User: What surface does this 66-residue minibinder cover on its target, an HD-GYP domain-containing protein from Dialister invisus?

The target sequence, possibly a single domain, is MYPTSIFQSAELSIDDKNKLNMVINHLLFLMRIKSVSLYEHSQRVSNLAAATAIYMRLTANEITLIRNAGLLHDVGLICVPNHVLTNYPYVSKRDIQVYKRHPDLGANILESCPGMEDLIPLIRFHHERWDGTGYPKHLKKINIPLGPELLRWLLTMTMLFFLRPTLNIKTGRKFPVPSSADPESFSIPM

The starting binder is SREEREERELEIYMRYMDILVKLIPKYVKALLETPGGGEEEQLKLLKKAFREIREVEKEIKEELKE

Modelled complex:
């Protein structure tokens, strides 16, 4: 078994890593200014996803990628008007469509950032599933290859397991467990 | 009508998002162009971004009152 990263992206120089971290920190400040709850949610997702990746013995580069994806997965919500953001999901159908733009909006923001190319698919696609795109049907059709799809799946499962109760109005804590009838259908290739 | 008001509100929201999706990458590009050790310049850029976002939110709030 090779210890190489399954993403095989070029390693960044120290200066490039410092600039990447500077941009991430500034985006996090904008998210916090937009909503403290958004910022705290993103921190929690990042920590849980990274801890899961460490438990699964992913490489350091993969753990860093998943941590950054957790931090930035909702960055597009900076662009969503406050009325929609604070009242979601108890808003009109048209306002729900406004909210659901945030995965694309976030990906568009990151497209201007050198060194974030591996993050963009994680931000764009896992958010669509988080917005209620038939989980079992889509996952049954997917052969999960090594690489970015595994990390996207890991981030998605972390959010489904721990964080969908952003709807504080539901009494009783219903953290959705993945609803697959057979966990083997989600094989994580190593 | 009710449908016309809701359609106008959606158009206002879409313009708000289009403005911000262009504004934030502009500030990211400016951050990347800051010379090394430019912590004060980075703070100025952040304050500028914050002010512009607030101004867009204020304008949208006023348009929604109409």
């Amino acid at each position: 078994m090779y210890p190489t990263s399954i993403f095989q992206s070029a390693e960044l120089s120290i200066d490039d890593k410092n600039k990447l971290n500077m941009v991430i920190n500034h985006l996090l400040f904008l998210m916090r200014i937009k909503s403290v709850s958004l910022y705290e949610h993103s921190q929690r997702v990042s920590n849980l996803a990274a801890a899961t990746a460490i438990y699964m013995r992913l490489t350091a580069n993969e753990i860093t990628l998943i941590r950054n994806a957790g931090l930035l997965h909702d960055v597009g919500l900076i662009c969503v008007p406050n009325h929609v953001l604070t009242n979601y999901p108890y808003v009109s159908k048209r306002d729900i469509q406004v909210y659901k733009r945030h995965p694309d909006l976030g990906a568009n923001i990151l497209e201007s950032c050198p060194g974030m190319e591996d993050l963009i698919p994680l931000i764009r696609f896992h958010h669509e599933r988080w917005d209620g795109t038939g989980y079992p049907k889509h996952l049954k059709k997917i052969n999960i290859p090594l690489g970015p799809e595994l990390l996207r799946w890991l981030l998605t499962m972390t959010m489904l397991f721990f964080l969908r109760p952003t709807l504080n109005i539901k009494t009783g804590r219903k953290f959705p467990v993945p609803s697959s009838a057979d966990p083997e259908s989600f094989s994580i290739p190593m | 009508s009710r449908e016309e008001r809701e359609e106008r509100e959606l158009e206002i929201y879409m313009r708000y998002m289009d403005i911000l999706v262009k504004l934030i990458p502009k500030y990211v590009k400016a951050l990347l162009e800051t010379p090394g050790g430019g912590e004060e310049e980075q703070l100025k850029l952040l304050k500028k971004a914050f002010r512009e976002i607030r101004e867009v939110e204020k304008e949208i709030k006023e348009e929604l009152k109409e």

Model: It covers a mostly helical surface, with nonpolar residues such as V23, I78, V98, L105 and I109 alongside charged ones such as K34 and R94. The binder's first helix runs across it, and the second meets the stretch from target M22 to K34, plus N82. All structures and binding outcomes here are computed, with none measured experimentally.

User: With that as the parent sequence, what do the binder replacements L32->F and E57->Q do to affinity?

Model: They lower predicted affinity sharply. In the parent, first-helix L32 rests against target K19, V23 and P114, while second-helix E57 forms a salt bridge with K34 and a hydrogen bond with N82. The mutant cannot be placed reliably. Either the bulkier ring or the lost charge could be responsible.

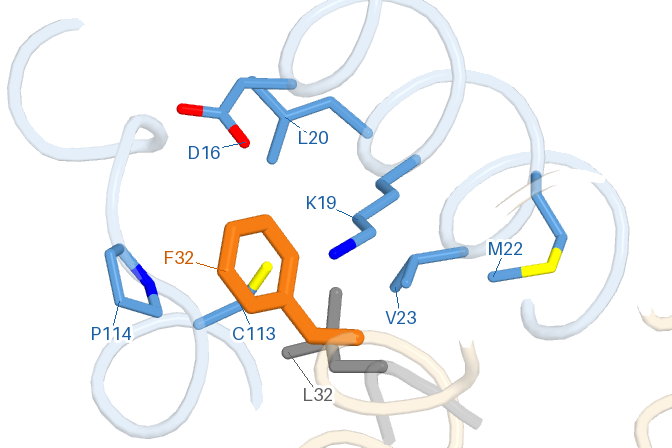
L32->F near target K19, V23 and P114, with the old side chain gray, the new one orange and target residues blue. Each close-up shows one of several predicted models, with close polar atoms joined by dashes; a bond that most other predictions lack is treated as absent in the text.

User: Following Y13->G and M17->Y, how does the binder compare with the parent sequence?

Model: It is predicted to bind far worse, with no dependable pose. On the first helix, Y13 normally covers target P81, V84 and V98, and M17 meets V98, R101 and L105. Glycine removes a ring and can destabilize a helix, while tyrosine puts a rigid ring in place of a flexible chain. Their effects cannot be separated.

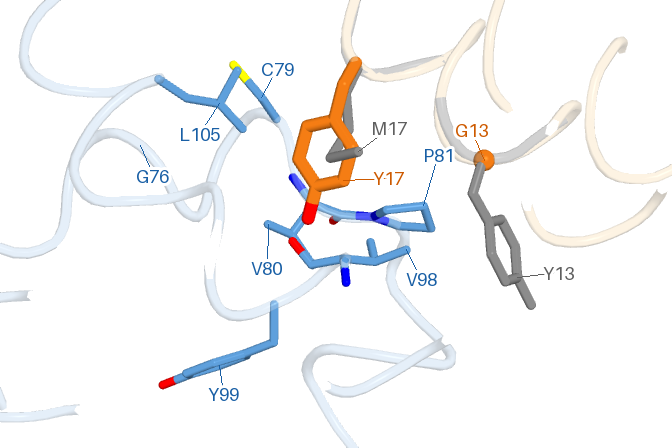
Y13->G and M17->Y, overlaid on the parent's pose near target P81, V98 and L105.

User: Do L20->F and L46->M leave binding intact?

Model: No, they severely impair predicted binding. First-helix L20 touches target C79, and second-helix L46 lies against F29 and L30. Both replacements stay hydrophobic, so shape may be the problem, but the mutant's placement is too uncertain to say where.

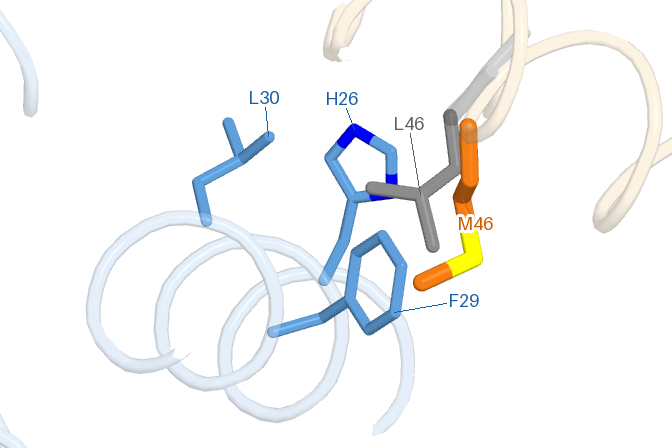
L46->M beside target H26, F29 and L30.

User: What affinity change is expected for Y13->F with E57->F?

Model: A decrease is expected, and no trustworthy pose emerges. Position 13 keeps a ring of the kind that covers target P81 and V98, losing only its hydroxyl. Position 57 loses the acid that pairs with K34, the more drastic chemical change, though neither is tested alone here.

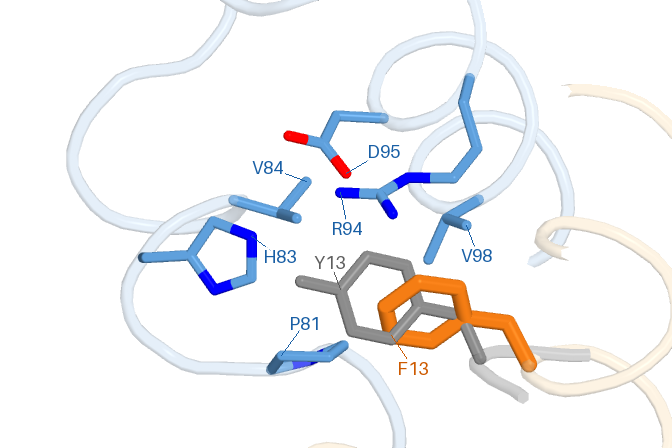
Y13->F near target P81, V84 and V98.

User: Evaluate E57->D against the parent sequence.

Model: It probably matches the parent in predicted binding. The shorter aspartate only grazes target K34 and N82, so glutamate's salt bridge and hydrogen bond seem dispensable, at least while the negative charge remains. The parent keeps E57.

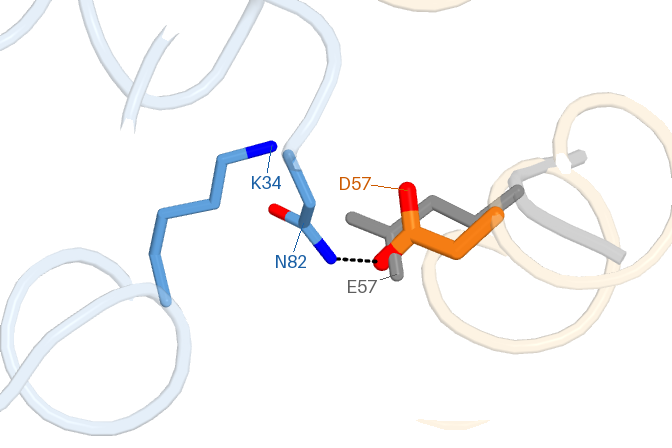
E57->D beside target K34 and N82.

User: Summarise the binding consequence of Q42->Y.

Model: Predicted binding is reduced. Q42, on the second helix, leans against target M22. A large aromatic ring may fit poorly there, although the modelled complex is too uncertain to show a clash.

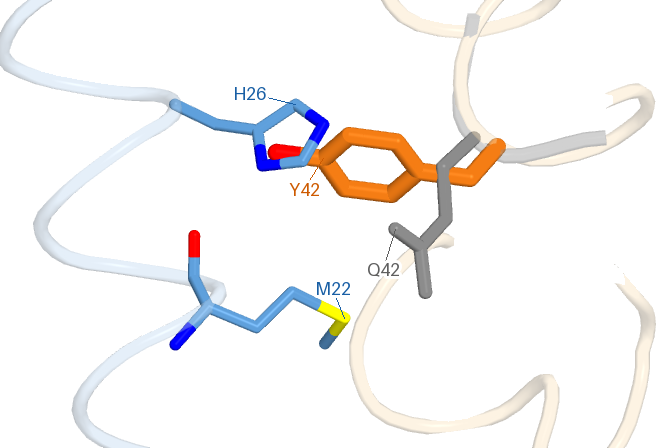
Q42->Y, overlaid on the parent's pose beside target M22 and H26.

User: What does Y16->W do to affinity?

Model: It lowers predicted affinity. First-helix Y16 lies along target C79, V80 and P81 and hydrogen-bonds to K34. Tryptophan is wider and lacks the hydroxyl, either of which might matter, but its own contacts cannot be assigned reliably.

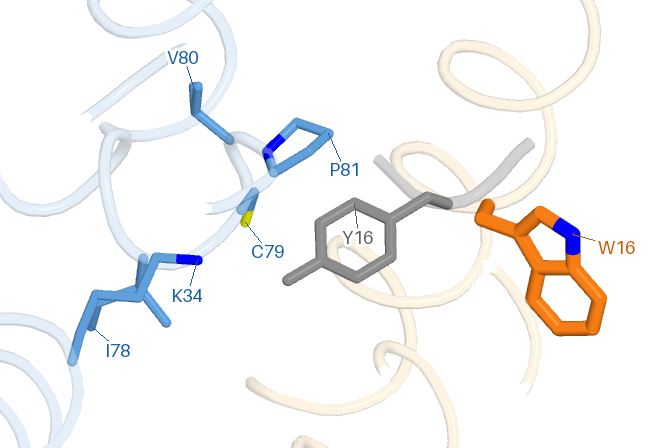
Y16->W, overlaid on the parent's pose near target K34, C79, V80 and P81.

User: Following L31->W, how does the mutant compare with the parent sequence?

Model: It is predicted to bind worse and finds no convincing position on the target. L31, late in the first helix, sits against target H26. The space there may suit leucine better than a double ring.

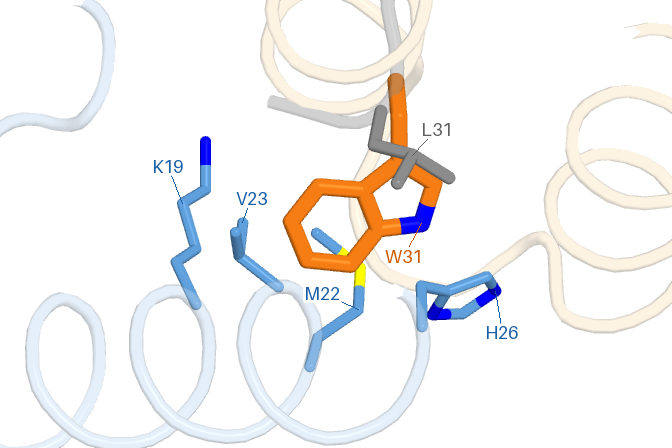
L31->W, overlaid on the parent's pose near target M22, V23 and H26.

User: Does E57->L leave binding intact?

Model: No, predicted binding suffers greatly, and the pose becomes uncertain. Leucine can form neither the salt bridge to target K34 nor the hydrogen bond to N82. Since aspartate is tolerated, while every mutant with an uncharged residue here does worse, negative charge is probably what counts.

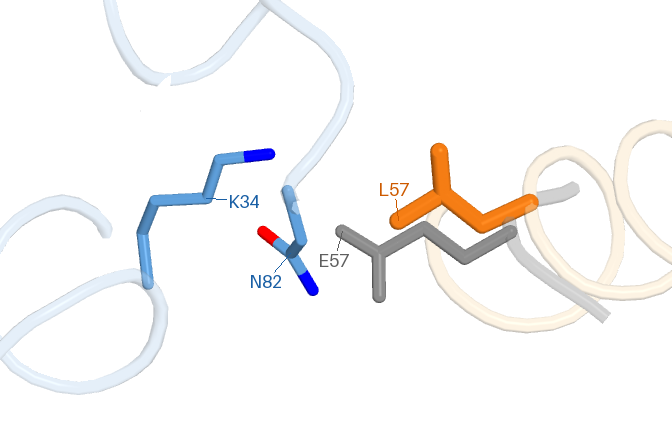
E57->L, overlaid on the parent's pose beside target K34 and N82.

User: What affinity change is expected for F50->M?

Model: A large increase is expected. On the second helix, F50 presses against target I33, whereas methionine just brushes F29, L30 and I33. These light contacts do not explain the gain, though a flexible chain might let the binder settle more comfortably. This mutant becomes the parent sequence.

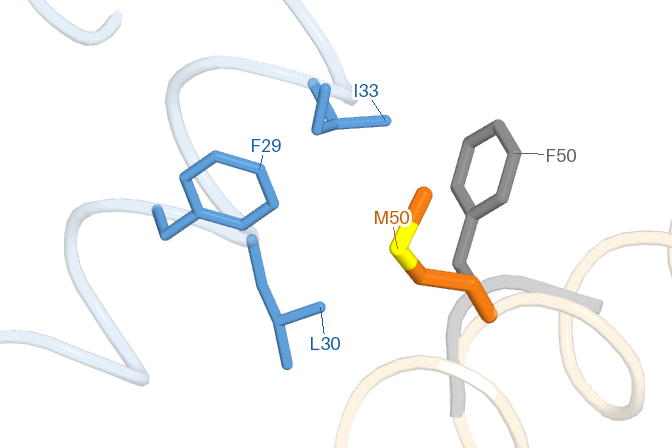
F50->M near target F29, L30 and I33.

User: Evaluate K61->R against the parent sequence.

Model: Its predicted binding is about the same. Near the end of the second helix, neither lysine nor arginine keeps a lasting hold on the target, and both are positive. The parent retains K61.

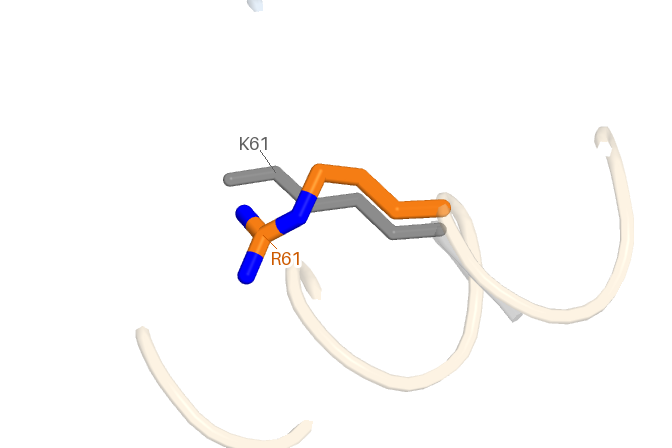
K61->R, with no target residue close enough to draw.

User: Summarise the binding consequence of E7->K with Q42->K.

Model: Predicted binding is greatly reduced. First-helix E7 skims target R94, but K7 makes no lasting contact, and K42 has a fainter contact with M22 than Q42 does. Elsewhere, binder Y16 and Y27 lose hydrogen bonds to target K34 and H26, and Y13 shifts from V84 to R94. New contacts, including a salt bridge from binder E9 to R94, do not compensate. Added positive charge may be unwelcome on a surface bearing lysines and arginines, but neither replacement is isolated.

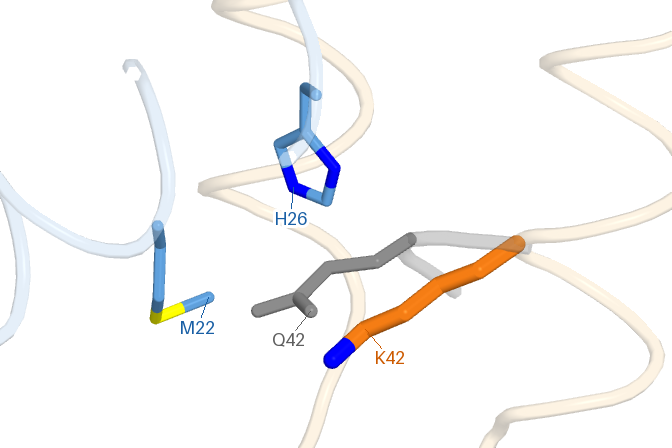
Q42->K beside target M22 and H26.

User: What do L20->M and V28->I do to affinity?

Model: They raise predicted affinity. Both lie on the first helix. M20 keeps leucine's contact with target C79 and adds I78, while I28 keeps valine's contacts with V23 and C113 and adds L27. Binder M50 also settles against target I33, though binder L31 loses M22. Slightly longer nonpolar chains plausibly fill the interface better, but the credit belongs to the pair, and both join the parent sequence.

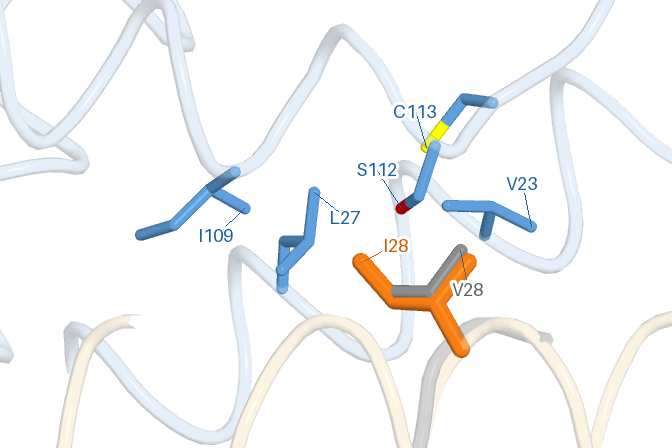
V28->I among target V23, L27, I109 and C113.

User: Following K61->R in this background, how does the binder compare with the parent sequence?

Model: It is predicted to bind comparably. Position 61 still has no stable partner on the target with either side chain, so lysine stays.

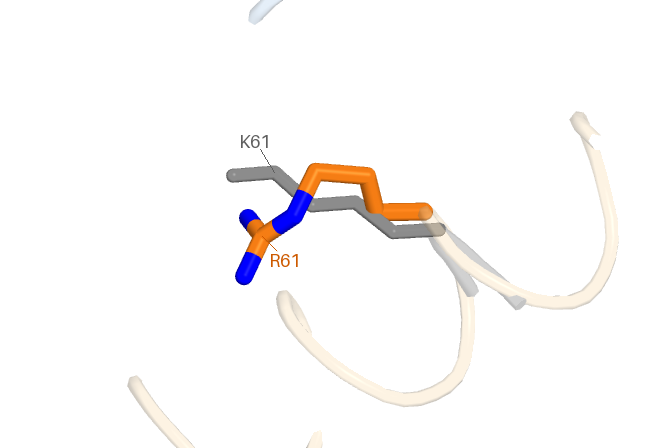
K61->R, again with no target residue within drawing range.

User: Does P25->S leave binding intact?

Model: Yes, and it improves predicted binding. In the parent, P25 only grazes target N108, I109 and S112, whereas serine hydrogen-bonds to S112. Binder M17 gains target V80, and V21 gains C79 and N108, although Y16 loses its hydrogen bond to K34 and L32 leaves P114. The benefit could come from the new bond or from removing a proline, which tends to bend a helix, from the middle of the first one. S25 is carried forward.

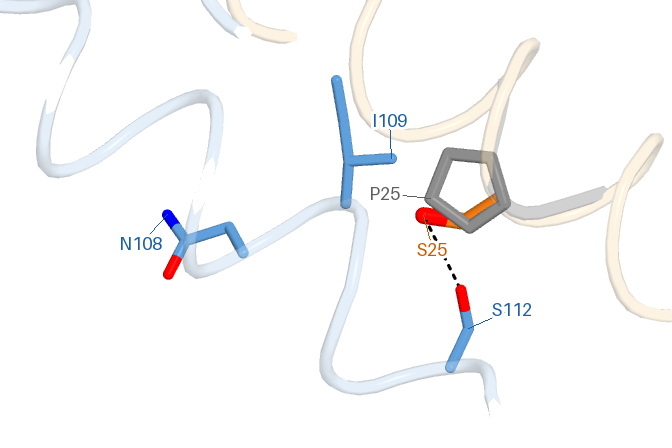
P25->S beside target N108, I109 and S112.

User: What affinity change is expected for L10->G with L31->N?

Model: A large decrease is expected. Early in the first helix, L10 lies against target R94, which glycine hardly reaches. N31 touches V23 in place of leucine's partner H26. Binder E6 also loses its salt bridge to R94, Q42 its hydrogen bond to H26, and M17 its contact with V80. Removing both leucines probably loosens the two ends of the interface, in unknown proportions.

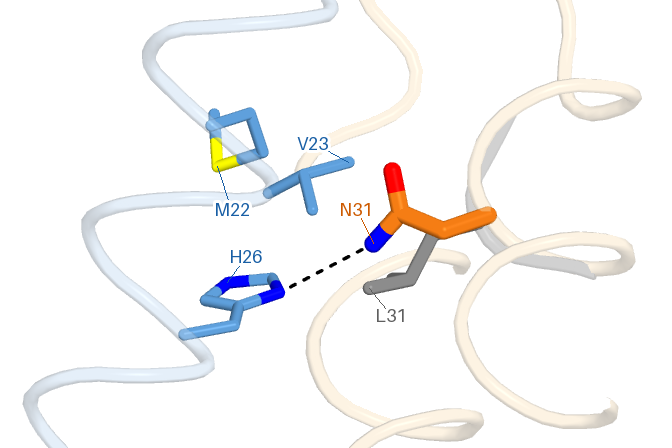
L31->N near target M22, V23 and H26.

User: Evaluate S25->A against the parent sequence.

Model: It probably matches the parent in predicted binding. Alanine cannot make serine's hydrogen bond and merely brushes target S112, and binder K29 loses its contact with that residue too. This suggests that the earlier gain owes more to removing proline than to the hydrogen bond. The parent keeps S25.

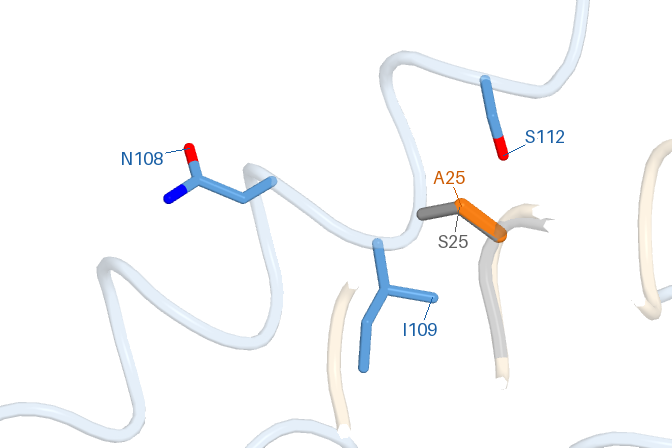
S25->A beside target N108, I109 and S112.

User: Summarise the binding consequence of E6->L with I28->E.

Model: Predicted binding is greatly reduced, leaving no credible pose. Near the start of the first helix, E6 holds target R94 through a salt bridge and a backbone hydrogen bond, while I28 nestles among V23, L27, I109 and C113. Leucine removes that charge pairing, and glutamate brings charge into a nonpolar patch. Either could account for the loss.

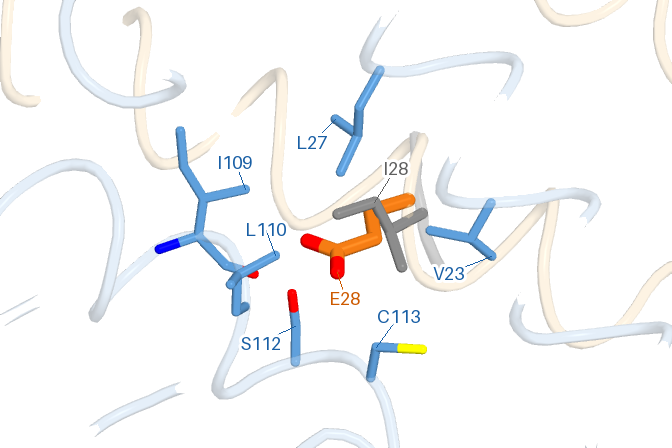
I28->E, overlaid on the parent's pose among target V23, L27, I109 and C113.

User: Which design is best overall?

Model: The one carrying F50->M, L20->M, V28->I and P25->S. It is predicted to bind far better than the starting binder, with a confidently modelled interface.

Its sequence is SREEREERELEIYMRYMDIMVKLISKYIKALLETPGGGEEEQLKLLKKAMREIREVEKEIKEELKE

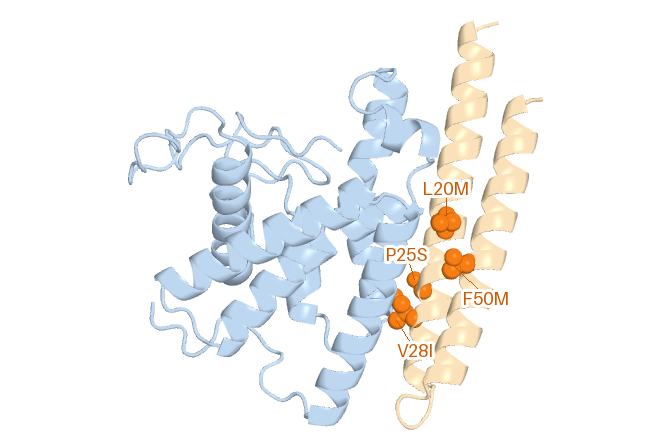
The final complex, with the target pale blue, the binder pale orange and side chains that differ from the start as orange spheres.

User: What does this target want from a binder?

Model: The predictions favor a long, proline-free helix with a largely nonpolar face. Binder Y13 and Y16 lay rings against target P81, while M17, M20, V21 and I24 cover the patch around I78, C79, L105 and I109. I28 and L32 meet V23 and C113, and Y27 and L31 meet H26. At the other end, E6 and L10 hold R94.

On the second helix, they favor glutamine at 42, hydrogen-bonding to target H26, leucine at 46 against F29, methionine over phenylalanine at 50, and an acid at 57, although neither 50 nor 57 is a firm contact in the final model. Serine or alanine suits 25, and lysine or arginine suits 61.

They disfavor tryptophan at 16 or 31, tyrosine at 42 and leucine at 57. On evidence from paired replacements only, they also warn against glycine at 10 or 13, new aromatic rings at 17, 20 or 32, lysine at 7 or 42, and a charge in the nonpolar site at 28.